# Designing a minibinder for a DUF3870 domain-containing protein

The target is a DUF3870 domain-containing protein from Clostridia.

Target sequence: MKRMDGRILVGGSAKPPKEVTVYQTMTVQLLIDTETNCIVETNFNLLSPLTQACLEELVNGYCLNDSLEPLFKEIKEKICLSTTGALIRAIKNAVERYKERALNLD

Starting binder sequence: SPLTFEEYMKIFKELYDELVAAKSKEEVERIYAEFADIFEEAADQFIEDNEKSRALDKVLDEMIDEHQAQLEKLN

All structures and binding effects here are computed predictions, with no experimental measurements behind them.

## Design 1: Y32V and I64V

Problem: In the starting binder, our first reference, Y32 packs against target P17 and hydrogen-bonds to its backbone, while I64 rests on target K15. What if both become valine?

Solution: Predicted affinity falls. Both valines trade those contacts for target Y23, which V32 only grazes. They are probably too short to reach the original partners.

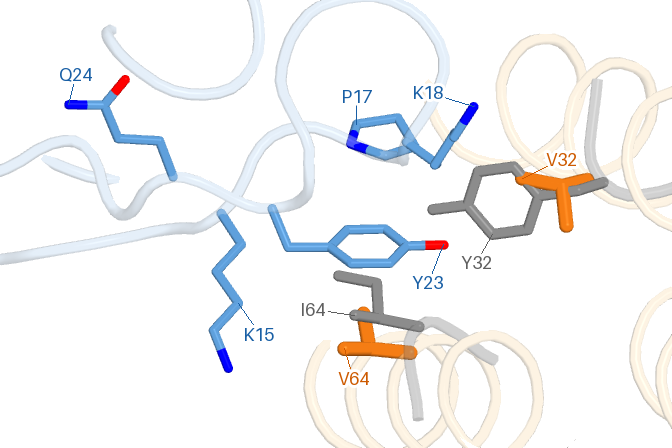
Y32V and I64V near target K15, P17 and Y23, with old side chains gray, new ones orange and target residues blue. Only one of the repeated predictions is pictured each time, with dashes for its possible hydrogen bonds; some don't hold up in repeat predictions, and the text doesn't count them.

## Design 2: F39M and D44N

Problem: Binder F39 lies against target P17, and D44 forms a salt bridge with target K76. How do methionine and asparagine compare?

Solution: The pair is expected to hurt badly. M39 still touches P17, but neutral N44 hydrogen-bonds to target R89 instead of K76. Losing either the charge or the ring could be responsible.

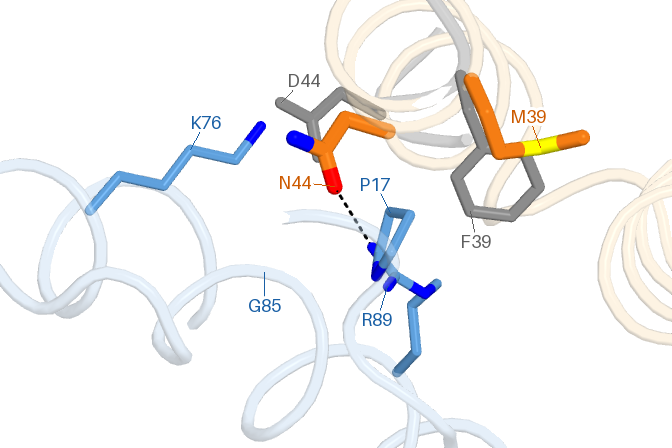
F39M and D44N near target P17, K76 and R89.

## Design 3: Y32G and I64E

Problem: What if glycine replaces binder Y32, beside target P17, and glutamate replaces I64, beside target K15?

Solution: The modelled interface deteriorates sharply. E64 pairs with K15, but G32 makes no lasting contact, and binder D37 loses its salt bridge to target K18. The new charge pair apparently cannot offset the losses.

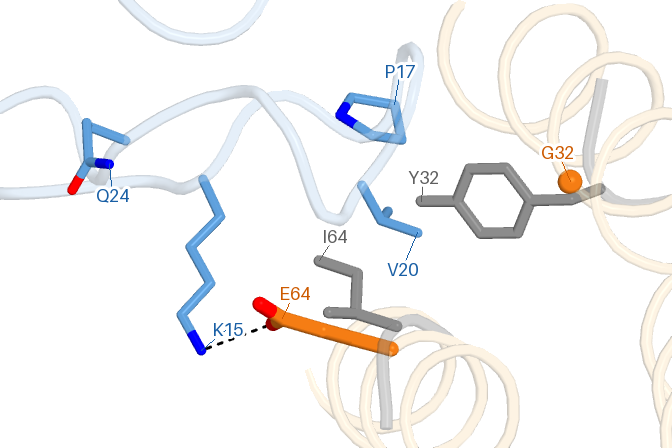
Y32G and I64E near target K15 and P17.

## Design 4: D49E

Problem: Binder loop residue D49 only brushes target K92. Does a longer acid matter?

Solution: Predicted affinity is essentially unchanged, and the reference stays. E49 has no steady partner, while neighboring hydrogen bonds rearrange, suggesting this side chain contributes little.

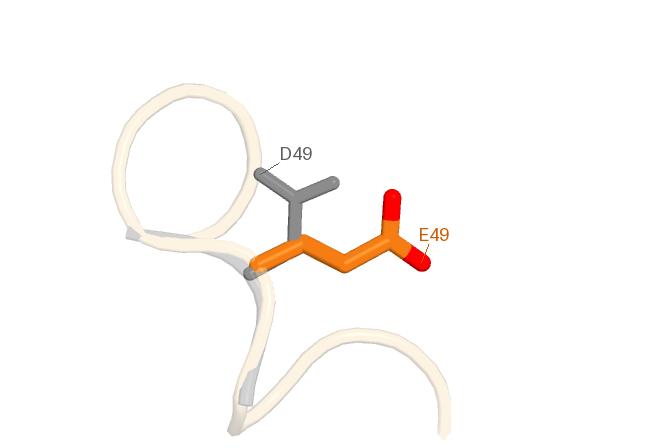
D49E, with no target residue close enough to be drawn.

## Design 5: F39Y and N50T

Problem: Binder F39 contacts target P17, and N50 hydrogen-bonds to target K92 and E96. What do tyrosine and threonine do here?

Solution: This design is predicted to bind more tightly and becomes the reference. Y39 keeps P17 and also reaches target R89, T50 preserves the hydrogen bonds, and binder I64 and Q68 meet target Y23. Broader packing may explain the gain, but neither mutation is tested alone.

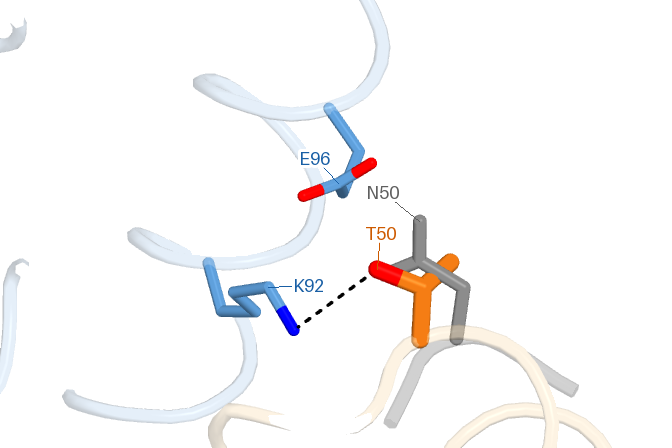
N50T near target K92 and E96.

## Design 6: D57E

Problem: Binder D57, in the third helix, lightly touches target R89 and N93. What follows from lengthening it?

Solution: The predicted effect is neutral, so the mutation is not kept. E57 gains a hydrogen bond to N93, perhaps worth little because it replaces bonds to water.

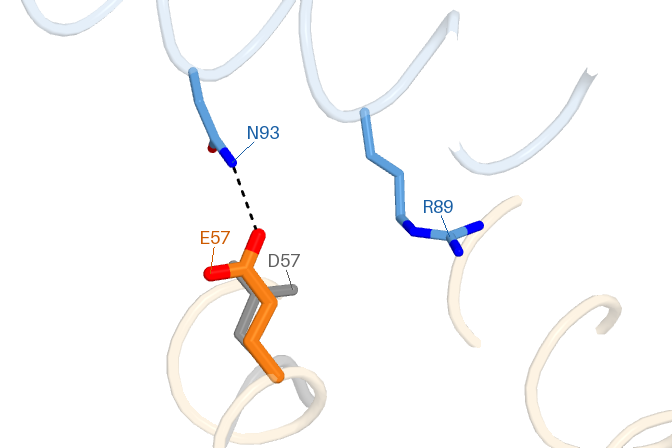
D57E near target R89 and N93.

## Design 7: E48M and D57E

Problem: Binder loop residue E48 hydrogen-bonds to target S67 and the backbone of E69, close to that residue's negative charge. What if it becomes methionine while D57, near target N93, becomes glutamate?

Solution: The modelled interface improves, and both mutations enter the reference. M48 nestles against target L68, E69 and F72, and E57 bonds to N93. Since D57E alone was neutral, methionine probably supplies the gain, replacing repulsion with hydrophobic packing.

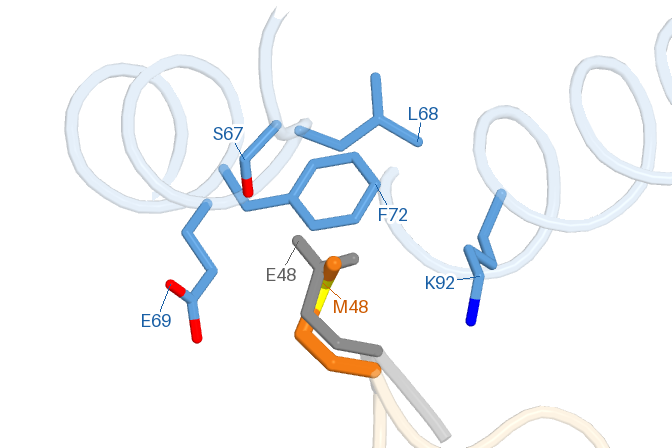
E48M near target L68, E69 and F72.

## Design 8: M48D

Problem: Binder M48 covers target L68, E69 and F72. How does aspartate fare there?

Solution: The predicted effect is negative. D48 leaves that patch and only skims target K92, supporting the idea that this position benefits from a long nonpolar side chain.

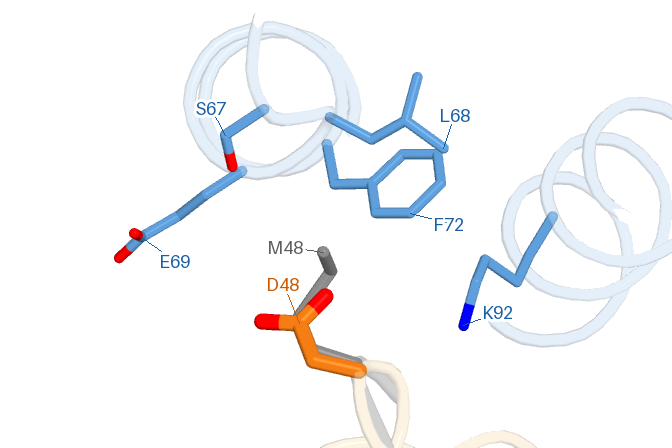
M48D near target L68, E69, F72 and K92.

## Design 9: L60Y and D61K

Problem: Binder L60 sits against target K15 and P17, and D61 forms a salt bridge with K15. What happens with tyrosine and lysine?

Solution: Predicted affinity falls steeply. Y60 retains leucine's partners, but K61 finds none, and binder I64 slips off K15. Reversing the charge beside a lysine is a likely cause, though tyrosine's bulk may contribute.

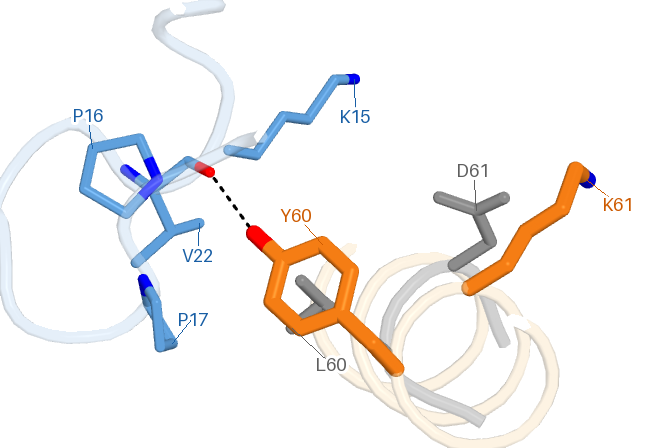
L60Y and D61K near target K15 and P17.

## Design 10: I47W

Problem: Binder loop residue I47 fits among target F72, I88, R89 and K92, and its backbone hydrogen-bonds to K92. What does tryptophan change?

Solution: The design is predicted to bind much more weakly. W47 keeps the backbone bond but packs only against target E69 and F72. The ring seems too large for isoleucine's niche.

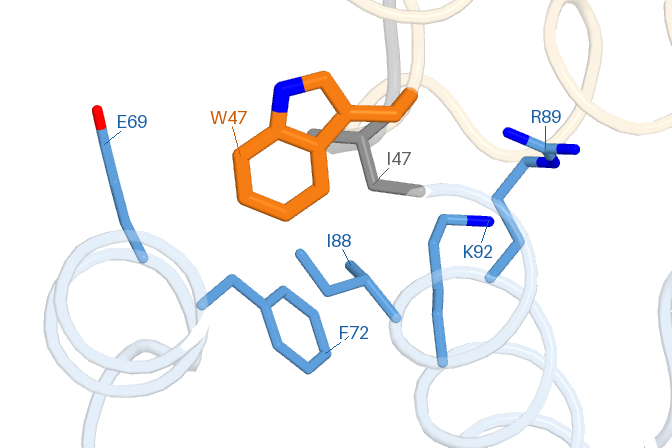
I47W near target E69, F72, I88, R89 and K92.

## Design 11: E40P and I47F

Problem: Binder E40 touches target P17 and pairs with R89, while I47 occupies the niche by target F72 and I88. How do proline and phenylalanine perform?

Solution: The predicted effect is strongly negative. Both positions lose R89, although F47 keeps isoleucine's other partners. Proline may also distort the binder's second helix, and the two effects cannot be separated.

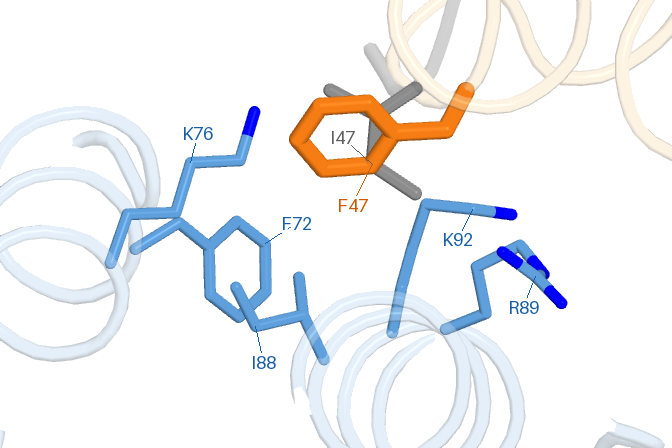
I47F near target F72, I88, R89 and K92.

## Design 12: Y39D and L60Q

Problem: Binder Y39 and L60 both contact target P17, and L60 also touches K15. What if they become aspartate and glutamine?

Solution: These mutations are expected to hurt considerably. Q60 stays on P17 and bonds to the K15 backbone, but D39 hardly reaches P17, and binder E40 and A43 lose target R89. Polar replacements probably cover the proline poorly.

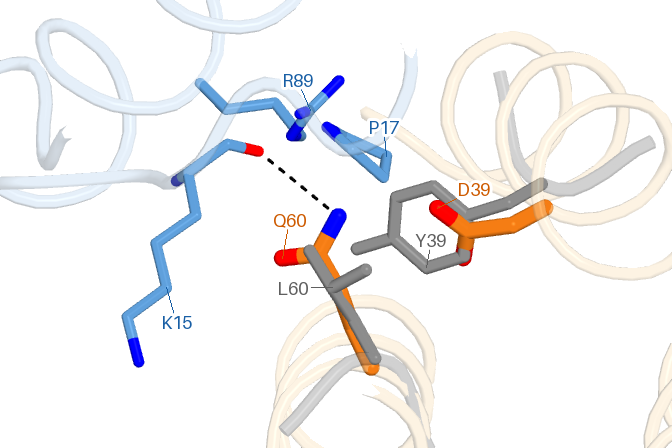
Y39D and L60Q near target K15, P17 and R89.

## Design 13: E57K and I64F

Problem: Binder E57 hydrogen-bonds to target N93, and I64 leans on target K15. What do lysine and phenylalanine bring?

Solution: The modelled interface deteriorates. K57 has no stable contact, and F64 moves from K15 to target V20. A positive charge may suit this basic surface poorly, but either mutation could be responsible.

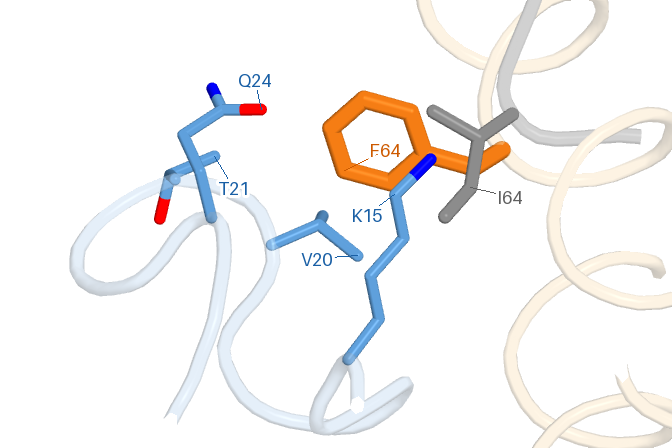
I64F near target K15 and V20.

## Design 14: E57F

Problem: What if only binder E57, the partner of target N93, changes, this time to phenylalanine?

Solution: Predicted affinity drops. F57 merely grazes target S13, A14 and K15. Because aspartate served about as well without the N93 bond, the lost negative charge may matter more than that bond.

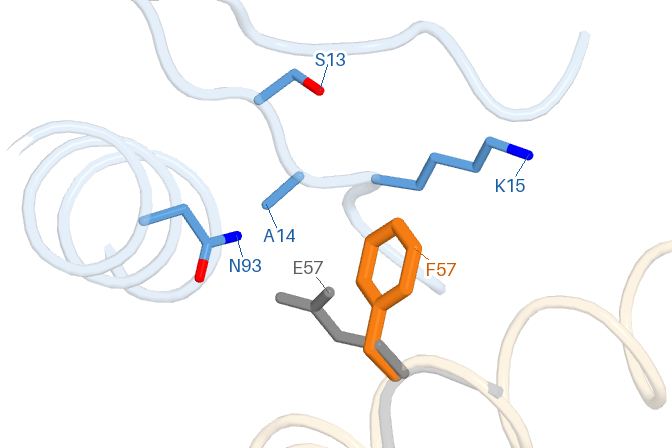
E57F near target S13, A14, K15 and N93.

## Design 15: I47K

Problem: Binder I47 packs among target F72, I88, R89 and K92. How does lysine behave there?

Solution: Binding is predicted to be far weaker. K47 forms a salt bridge with target E69 and keeps F72 and the backbone bond, but loses the other packing, and the binder shifts position. The niche appears to prefer a compact hydrophobic group.

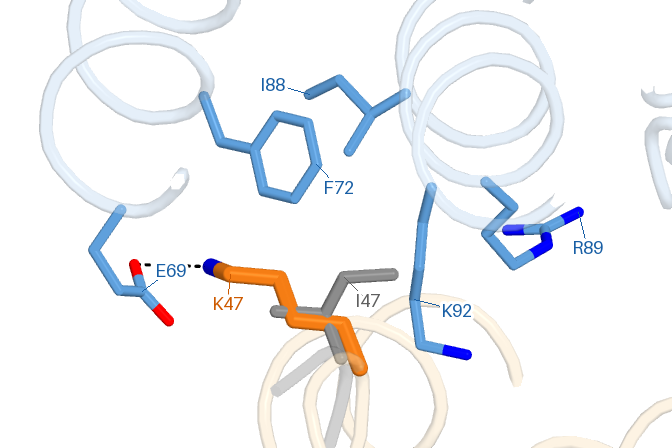
I47K near target E69, F72, I88, R89 and K92.

## Design 16: Y39N and E57Y

Problem: Binder Y39 rests on target P17, and E57 bonds to target N93. What results from asparagine and tyrosine, respectively?

Solution: Predicted affinity falls a long way. N39 loses contact, Y57 moves to target A14, and the salt bridge from binder E40 to target R89 disappears. As with Y39D, a small polar residue may leave this region unsupported, though Y57 could share responsibility.

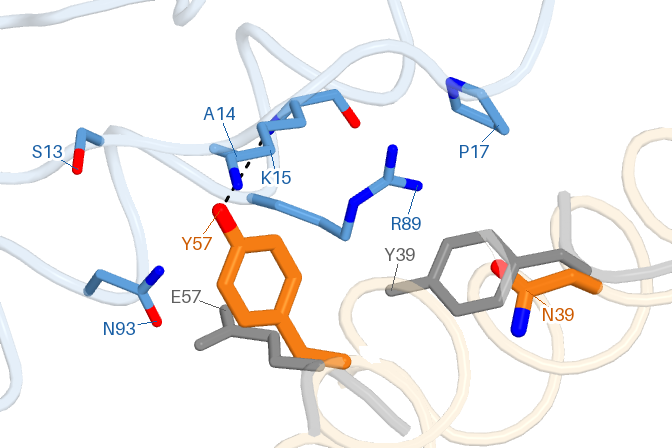
Y39N and E57Y near target A14, P17, R89 and N93.

## Design 17: Y32Q and Y39D

Problem: Binder Y32 and Y39 both pack against target P17. What if glutamine and aspartate replace them?

Solution: The modelled interface deteriorates severely. Q32 turns to target Y23, D39 scarcely touches P17, and binder E40 and A43 again lose target R89. Removing both rings probably leaves the proline poorly covered.

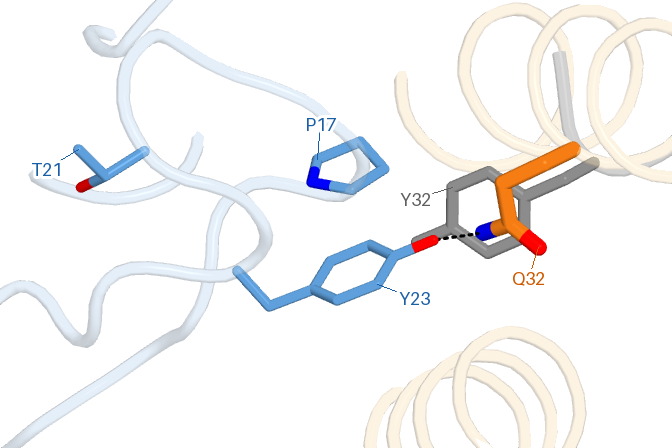
Q32 replacing Y32 near target P17, T21 and Y23.

## Design 18: Q68K

Problem: Binder Q68, in the third helix, has no steady target contact in the reference. Does lysine make a difference?

Solution: The mutation is expected to help and is kept. K68 has no steady partner either, so the contacts do not explain the gain.

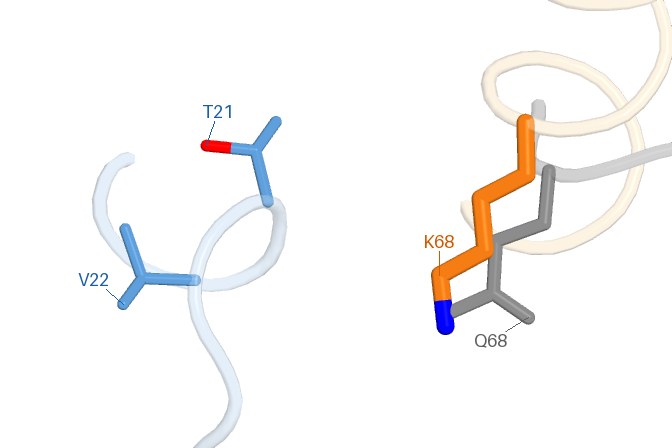
Q68K near target T21 and V22.

## What this target wants from a binder

Design 18 is the overall best, carrying F39Y, E48M, N50T, D57E and Q68K. It is predicted to bind much more tightly than the start, with a confidently modelled interface.

Final binder sequence: SPLTFEEYMKIFKELYDELVAAKSKEEVERIYAEFADIYEEAADQFIMDTEKSRALEKVLDEMIDEHKAQLEKLN

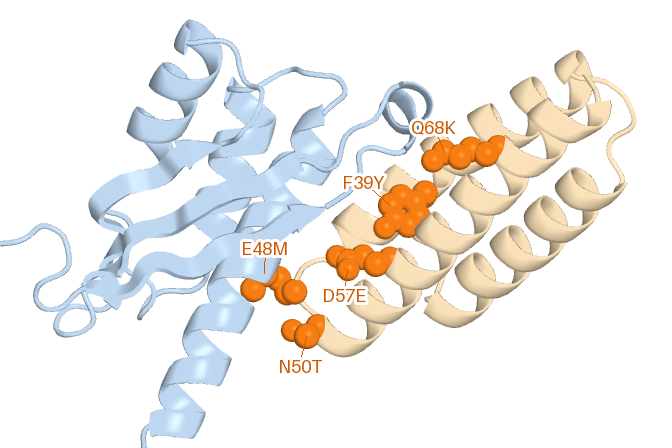
The final complex, with the target pale blue, the binder pale orange and side chains that differ from the start as orange spheres.

The predictions favor two packing regions. Around target K15 and P17, they favor aromatic residues at binder positions 32 and 39, with aliphatic L60 and I64. Around target F72, they favor compact, branched I47, which also reaches I88, beside a long nonpolar M48 that covers L68.

Binder acids complement the target's basic residues: D37 pairs with K18, E40 with R89, D44 with K76 and D61 with K15. Binder T50 hydrogen-bonds to target K92, binder R54 pairs with target E100, and position 57 accepts either acid. Many of these preferences rest on paired mutations or retained contacts, so their individual weights are uncertain.

The predictions argue against bulky or charged residues at binder position 47, acids at 48 and phenylalanine at 57. Less directly, they discourage removing the rings at 32 and 39 or giving up the acids that face the target's lysines and arginine.